User: Which surface of the target does the binder cover? The target is a DUF1659 domain-containing protein from Vagococcus lutrae, possibly just one domain of it, and the binder is an antibody Fv.

Target sequence: MKEWISNQVELHFAVDGEEKMKKQTISNIIQNPAESDVLAYARLIERLVPEKMNLDSTVLVEKTRFTA

Starting heavy and light chains: VH: QVQLVQSGGEVKKPGASVKVSCKASGYIGDFNLISWVRQAPGQGLEWMGWIFNMFDKANYEQKFQGRVTMTTDTSTGTAYMELRSLTSDDTAVYYCARLEVYPRGEDAMLAMAVWGQGTTVTVSS VL: DIQLTQSPDSLAVSLGERATINCKSSQSLLREIANGNPLAWYQQKPGQPPKLLIYWASDRASGVPDRFSGSGSGTDFTLTISSLQAEDVAVYYCQQTYSTPWTFGGGTKVDIK

Predicted structure:
């Protein structure tokens, strides 16, 4: 049996003057989100973060359970 | 469903400070953008500012700049608003509200989708 | 800063009749990329926190009855309650989230005539 559990979106930021990237997670993402909605969400969050932070990528993380 | 539970009402004297808590249920470690809004007795809604909990970054309305501090504790999912140097003009119900993102095309807006029950702060001499 | 002016300050409407509330912005709220306006409407019943009714000027929030509708673009916006019910007695606020500082209209009190 295949069962969808949850979705998360990870926003990966490059921070000016820092070597490590900063990751922000947004939980409770619907099943099968539209790509345009995910990107609109990411662009909005990018406008809210400090100017030294630059959005590098947006990652959809899907968790699905398989049982026999 | 997210629920926001605020700390209990307080009575303060002029010159004191108040710190109101706002605890979000169900989203530990999640992105939280919390706005604070107050309402004086018989008056309308007044935006005080917002805080982006994961960056501990706050944006305050100018009239509160220097008197207000908004913080978060991400380990408990709790936001705080502290208002200092209280006067009788600060008597109000203080609300926290969680902002939700509403996409449209290649853009998005924020709106206050979930509100706490309110915390009454009374400032009297 | 963007000022929102609501009218009227109060109105009384017979049960089952239409209530119309206006909100005028001092600046256009149109975001051309979205072809939409970041304007929200809230309902506040006595003794309760505000409740989101409308976002993007015309989109109903989840669980909001069909009798509530929003319209308008640019500077002029309207909230309409097509058939007023007893539970709709409240104060209604518009709010812009186009730019900080975010601002609310002054509110419109709706009562049953």
């Amino acid at each position: 049996m295949k069962e969808w559990i949850s979705n998360q979106v990870e926003l990966h930021f490059a921070v000016d003057g820092e070597e490590k990237m900063k990751k922000q997670t947004i939980s409770n993402i619907i099943q099968n989100p539209a790509e345009s909605d995910v990107l609109a969400y990411a662009r909005l969050i990018e406008r809210l973060v400090p100017e030294k932070m630059n959005l590098d990528s947006t990652v959809l993380v899907e968790k699905t359970r398989f049982t026999a | 469903q997210v629920q926001l539970v605020q700390s209990g009402g307080e009575v303060k004297k002029p010159g004191a400070s108040v710190k109101v808590s706002c605890k979000a249920s169900g989203y530990i470690g999640d992105f939280n953008l919390i706005s604070w809004v107050r309402q004086a007795p018989g008056q309308g809604l007044e935006w005080m500012g917002w805080i982006f909990n994961m960056f501990d970054k706050a944006n305050y309305e100018q009239k509160f700049q220097g008197r207000v501090t908004m913080t978060t504790d991400t380990s408990t999912g709790t936001a705080y608003m502290e208002l200092r140097s209280l006067t009788s003009d600060d008597t109000a119900v203080y609300y926290c509200a969680r902002l939700e993102v509403y996409p449209r095309g290649e853009d998005a807006m924020l709106a206050m989708a979930v509100w706490g029950q309110g915390t009454t702060v009374t400032v009297s001499s | 800063d963007i000022q929102l002016t609501q009218s009227p300050d109060s109105l009384a409407v017979s049960l089952g009749e239409r209530a119309t509330i206006n909100c005028k912005s001092s600046q256009s709220l149109l975001r051309e990329i979205a072809n939409g306006n970041p304007l929200a409407w809230y309902q506040q019943k006595p003794g309760q926190p505000p409740k989101l009714l409308i976002y993007w000027a015309s989109d109903r929030a989840s669980g909001v009855p069909d009798r509530f509708s929003g319209s308008g673009s640019g500077t002029d916006f309207t909230l309409t309650i097509s058939s007023l019910q007893a539970e709709d007695v409240a104060v209604y606020y518009c709010q812009q989230t186009y730019s900080t500082p975010w601002t609310f209209g002054g509110g419109t009190k709706v009562d049953i005539k």

Reply: It covers a helical stretch that presents Ala40, Tyr41, Leu44, Ile45, Arg47 and Leu48, the loop at Val49 just beyond, and nearby strand residues including Phe13, Gln24, Ser27 and Met53. Numbering is sequential along each chain, with no antibody scheme applied. All structures and outcomes here are computed, not measured.

Each design is built on the best so far, the incumbent, and compared with it.

User: Is the heavy D30K design worse at binding the target than the incumbent?

Reply: Yes, it is predicted to be worse. Heavy Asp30, in CDR-H1, hydrogen-bonds to Ser27 on a target strand. Lysine reverses the charge and cannot accept a hydrogen bond as a carboxylate does, which may explain the loss, though the variant has no reliable pose to confirm it.

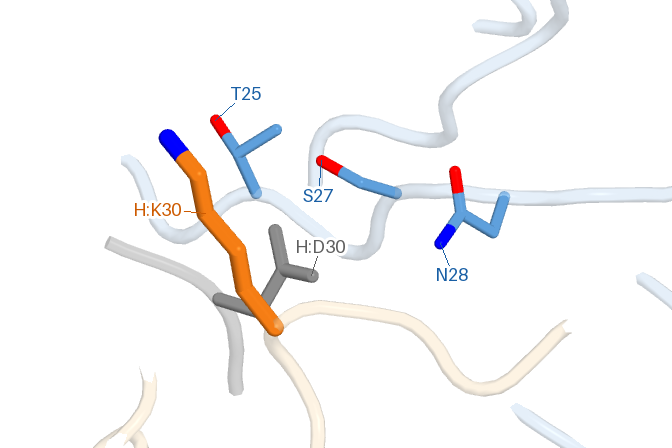
Heavy D30K near target Thr25, Ser27 and Asn28, with the old side chain gray, the new one orange and target residues blue. Dashes in these pictures mark polar contacts in a single prediction; the text follows the consensus of the predictions, so the two can differ.

User: Give me a call on heavy E106Q: keep, cut, or indifferent?

Reply: Indifferent; predicted binding is about flat, so the incumbent stays. Heavy Glu106, in CDR-H3, only grazes target Ala40 and Arg43. Glutamine's placement is uncertain, but the result suggests that the negative charge contributes little in this design.

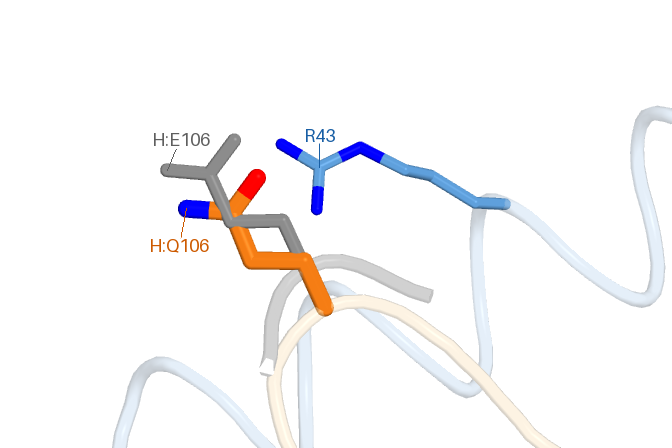
Heavy E106Q beside target Arg43.

User: Claim: the heavy D107S design and the incumbent bind the target about equally. True or false?

Reply: False; the variant is predicted to bind worse. Heavy Asp107, also in CDR-H3, forms a salt bridge with Arg47 on the target helix. No dependable pose emerges with serine, but a short, neutral side chain cannot supply that charge pairing.

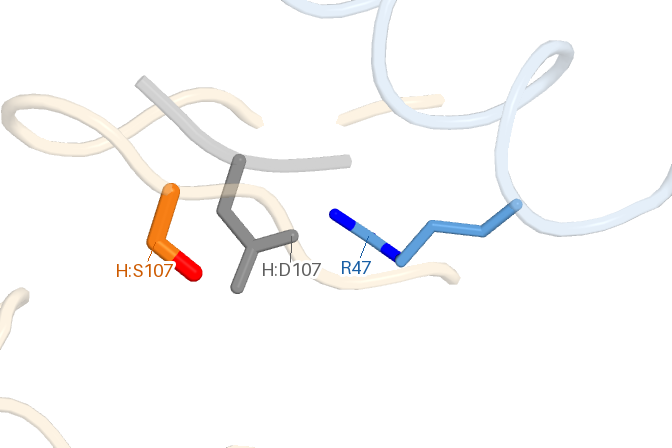
Heavy D107S beside target Arg47.

User: Does heavy A108F bind worse than the incumbent?

Reply: Yes, the prediction is worse. Heavy Ala108 nestles against target Ala40 and Leu44, where its methyl group lets CDR-H3 lie close to the helix. A phenyl ring may be too bulky there, although the variant's pose is too uncertain to establish a clash.

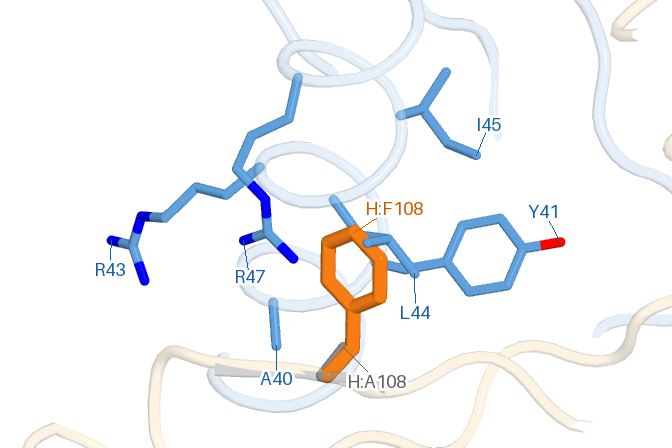
Heavy A108F laid onto the earlier design's pose, among target Ala40, Tyr41, Arg43, Leu44, Ile45 and Arg47.

User: Keep, cut, or indifferent on heavy D107I?

Reply: Cut; modelled binding worsens. Isoleucine puts a branched hydrocarbon in place of the aspartate that pairs with target Arg47. Its contacts cannot be assigned with confidence, but as with serine, the missing salt bridge is the likely cost.

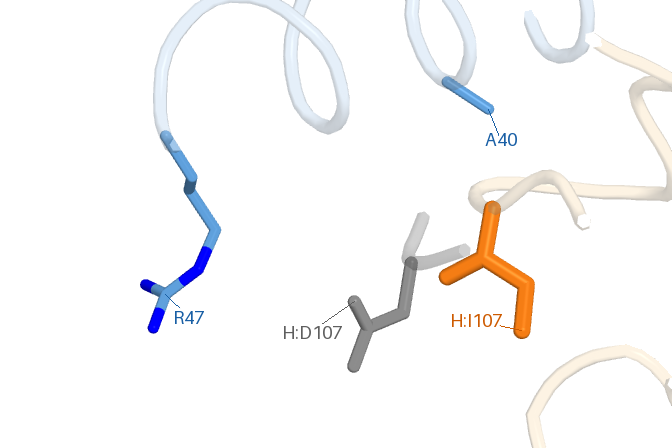
Heavy D107I near target Ala40 and Arg47.

User: Claim: heavy F55L and the incumbent bind about equally. True or false?

Reply: True, about equally in the prediction, and phenylalanine stays. Heavy Phe55, in CDR-H2, rests against target Phe13, Val49 and Met53, whereas leucine retains only Met53. Both side chains are hydrophobic, but the contacts do not explain why the reduced coverage costs so little.

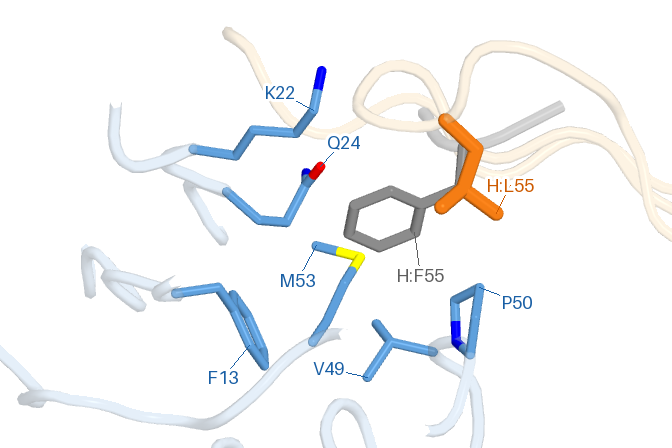
Heavy F55L with target Phe13, Lys22, Gln24, Val49, Pro50 and Met53.

User: Is heavy D107Y a worse binder than the incumbent?

Reply: Yes, it is predicted to be worse. Tyrosine could in principle stack against target Arg47, but there is no trustworthy pose to show that. Small polar, aliphatic and aromatic replacements all fall short of heavy Asp107, which points to its negative charge as the feature that matters.

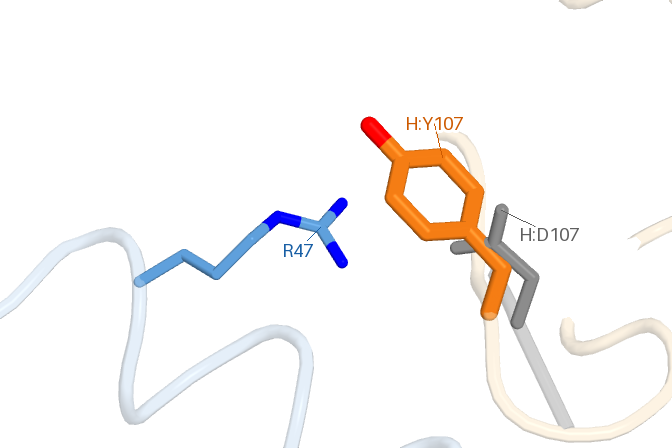
Heavy D107Y laid onto the earlier design's pose, beside target Arg47.

User: What is the call on heavy K57M: keep, cut, or indifferent?

Reply: Keep; predicted binding improves greatly, making this the new incumbent. Heavy Lys57, in CDR-H2, just brushes target Pro50, while methionine lies against Leu48, Val49 and Pro50. An uncharged side chain plausibly suits this nonpolar patch at the end of the helix better than lysine does.

Contacts shift elsewhere too. Heavy Asp30 adds a hydrogen bond to the backbone of target Ser27, and heavy Glu106 settles against target Ser36 and Leu39, while heavy Phe52 loses touch with target Ile45.

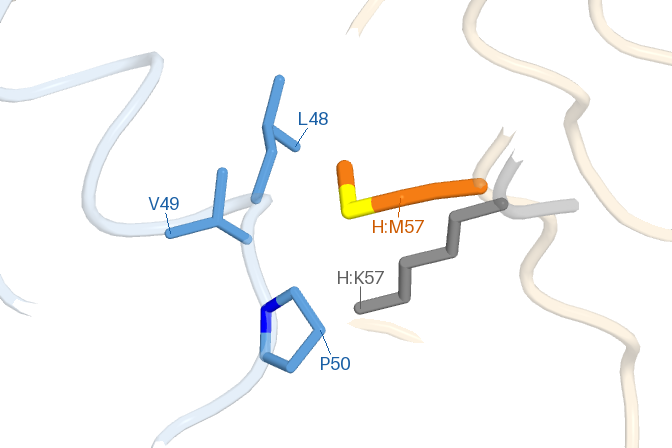
Heavy K57M with target Leu48, Val49 and Pro50.

User: Claim: adding heavy D30N leaves binding about the same. True or false?

Reply: False; the variant is predicted to bind far worse. Heavy Asp30 now touches target Ile26 and hydrogen-bonds to both the side chain and backbone of Ser27. Asparagine, though nearly the same shape, merely rests against Ser27. Heavy Phe31 gains contact with target Tyr41 and heavy Phe52 regains Ile45, without making up the difference. Together with the lysine result, this suggests that the site needs the strong hydrogen-bond acceptance of a carboxylate.

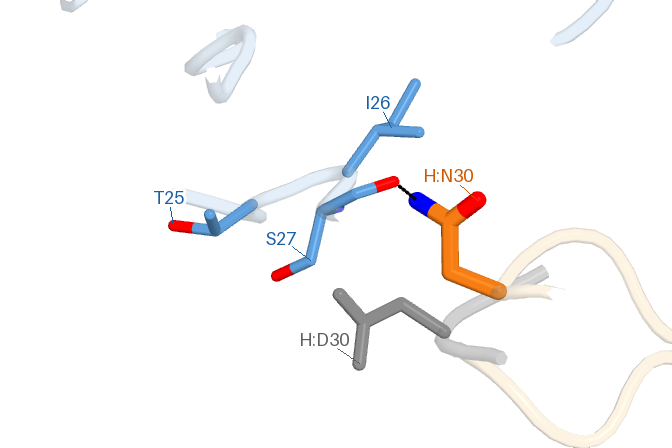
Heavy D30N with target Thr25, Ile26 and Ser27.

User: Is the light R31Y design worse at binding than the incumbent?

Reply: No, it is predicted to be better, and it becomes the incumbent, with heavy Met57 carried along. Light Arg31, in CDR-L1, lies against target Arg47, putting like charges close together. Tyrosine preserves the contact with a neutral ring, so relief of repulsion is a likely reason for the gain. Heavy Asp107 also picks up contact with target Arg43.

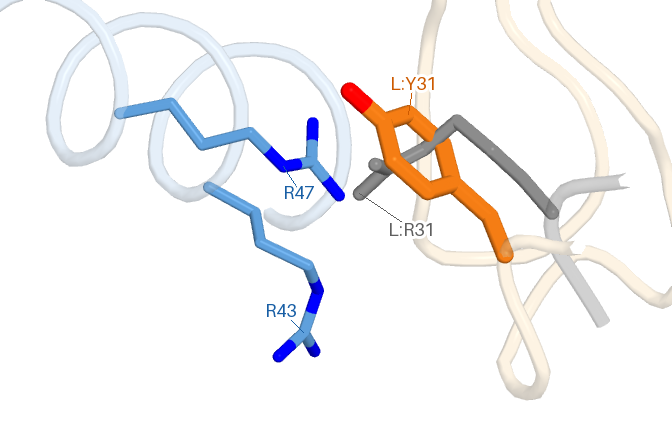
Light R31Y with target Arg43 and Arg47.

User: Give me a call on heavy M57H: keep, cut, or indifferent?

Reply: Keep; modelled binding improves, and the incumbent now carries heavy His57 and light Tyr31. In the preceding incumbent, methionine touches target Val49 and Pro50, and histidine touches the same residues, so those contacts alone do not explain the gain. The ring may help seat its neighbours: heavy Phe31 and Leu33 gain contact with target Leu48, and heavy Phe52 with target Val49.

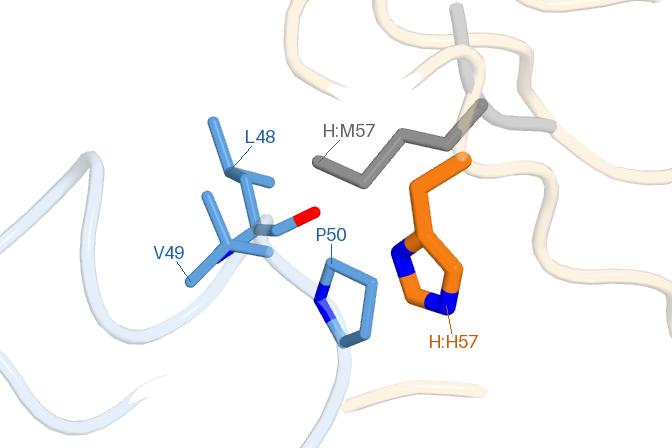
Heavy M57H with target Leu48, Val49 and Pro50.

User: Claim: heavy W50M binds about as well as the incumbent. True or false?

Reply: False; its predicted binding is far worse. Heavy Trp50, in CDR-H2, presses on target Leu48, and methionine still reaches that residue. However, heavy Phe31 comes away from target Leu44 and Leu48, and heavy Phe55 from target Pro50. The broad, rigid indole probably supports the surrounding packing in a way that a flexible chain cannot.

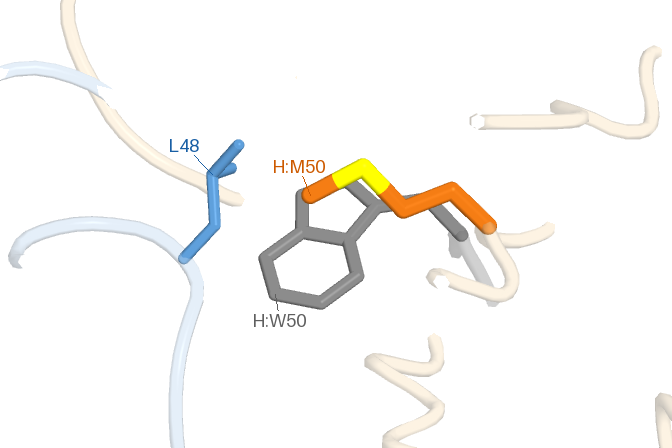
Heavy W50M beside target Leu48.

User: On the present incumbent, does heavy F55L make binding worse?

Reply: Yes, it is predicted to be far worse. Heavy Phe55 now spans target Phe13, Lys22, Gln24, Val49, Pro50 and Met53. Leucine holds Gln24, Val49 and Met53 but misses the rest. The same substitution is about neutral in the starting design, where the ring's contacts are less extensive, so its cost seems to depend on how fully the ring is engaged.

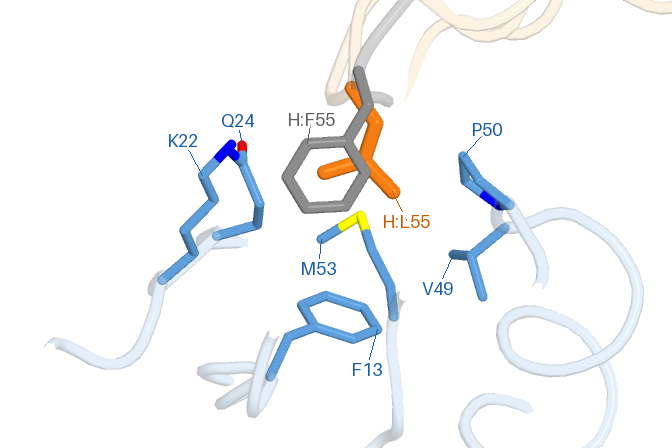
Heavy F55L in the later incumbent, with target Phe13, Lys22, Gln24, Val49, Pro50 and Met53.

User: Keep, cut, or indifferent on heavy F52K?

Reply: Cut; predicted binding worsens sharply. Heavy Phe52, in CDR-H2, covers target Ile45, Leu48 and Val49. Lysine stays against Leu48 and hydrogen-bonds to its backbone, but gives up the others. Heavy Asp30 also loses target Ile26 and its bond to the Ser27 backbone, and heavy Phe31 loses target Leu44. The new hydrogen bond appears to be poor compensation for putting a charge into a hydrophobic cluster.

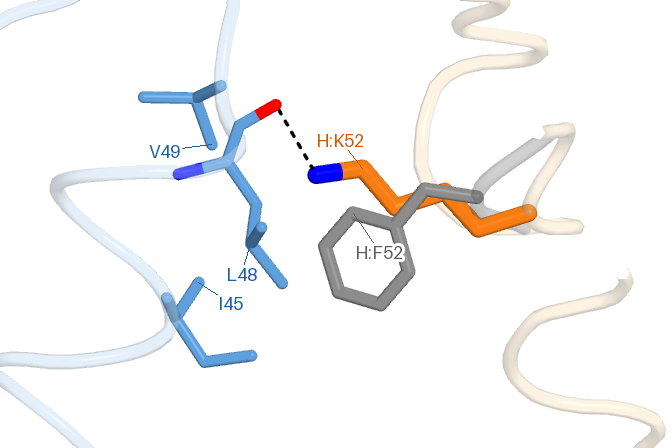
Heavy F52K with target Ile45, Leu48 and Val49.

User: Claim: heavy H57V and the incumbent bind about equally. True or false?

Reply: False; the variant is computed to bind worse. Histidine touches target Val49 and Pro50, while the shorter valine reaches only Pro50. Heavy Phe52 also loses target Val49, heavy Met54 loses Leu11, and heavy Phe55 loses Pro50. Across lysine, methionine, histidine and valine, the position seems to reward enough reach to cover the target loop without a fixed charge, more than hydrophobicity alone.

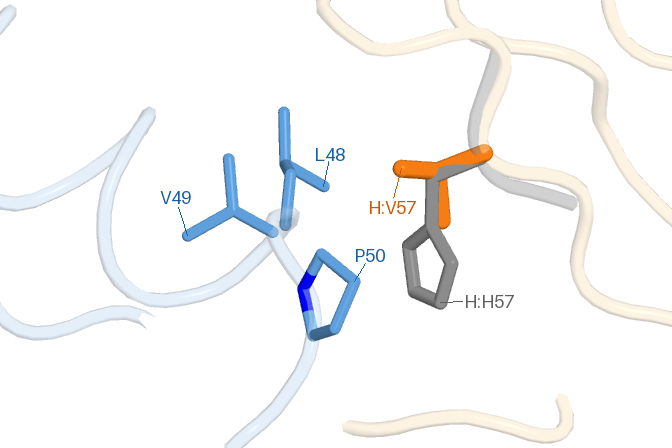
Heavy H57V with target Leu48, Val49 and Pro50.

User: Is heavy L33A worse at binding than the incumbent?

Reply: Yes, it is predicted to be worse. Heavy Leu33, in CDR-H1, helps enclose target Leu48, and alanine makes no consistent contact with the target. Shortening the side chain probably leaves a gap in that hydrophobic packing.

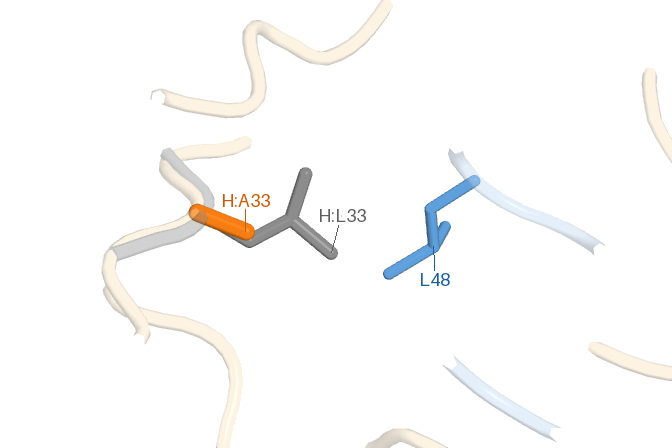
Heavy L33A beside target Leu48.

User: Which design is best overall?

Reply: The one with heavy K57H, reached by way of methionine, and light R31Y. It is predicted to bind far better than the starting design, and its interface is modelled with confidence.

Final heavy and light chains: VH: QVQLVQSGGEVKKPGASVKVSCKASGYIGDFNLISWVRQAPGQGLEWMGWIFNMFDHANYEQKFQGRVTMTTDTSTGTAYMELRSLTSDDTAVYYCARLEVYPRGEDAMLAMAVWGQGTTVTVSS VL: DIQLTQSPDSLAVSLGERATINCKSSQSLLYEIANGNPLAWYQQKPGQPPKLLIYWASDRASGVPDRFSGSGSGTDFTLTISSLQAEDVAVYYCQQTYSTPWTFGGGTKVDIK

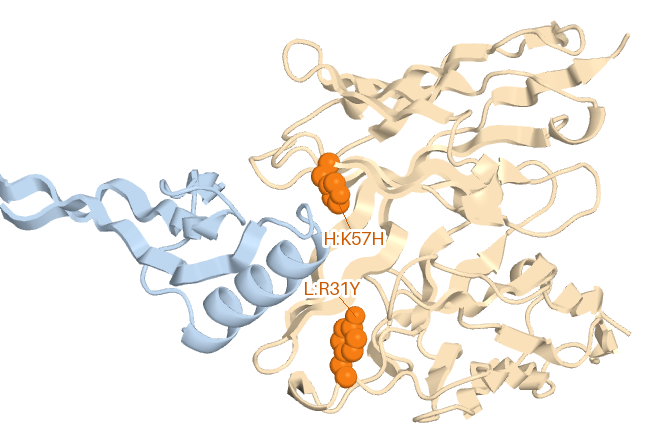
The whole final complex, with the target pale blue, the binder pale orange and the side chains that differ from the start as orange spheres.

User: What does this target want from a binder?

Reply: The predictions favor a hydrophobic centre with well-placed acidic residues around it. Target Leu44, Ile45, Leu48 and Val49 form that centre, covered by aromatic rings at heavy 50 and 52 and leucine at heavy 33. Heavy Phe31, Val101 and Leu110 also pack there, though no substitution probes them. Toward the target loop and strands, the predictions favor histidine at heavy 57 against Val49 and Pro50 and, in that setting, phenylalanine at heavy 55 reaching Phe13 and Met53.

They also favor aspartate at heavy 30 for hydrogen bonds to target Ser27, aspartate at heavy 107 for the salt bridge to target Arg47, and a neutral tyrosine at light 31 beside the same arginine. Heavy 108 does better with a small alanine against the helix.

The changes they disfavor are removing either aspartate's charge, placing a positive charge beside target Arg47 or on the hydrophobic patch, adding bulk at heavy 108, and shrinking the side chains that surround target Leu48, Val49 and Pro50.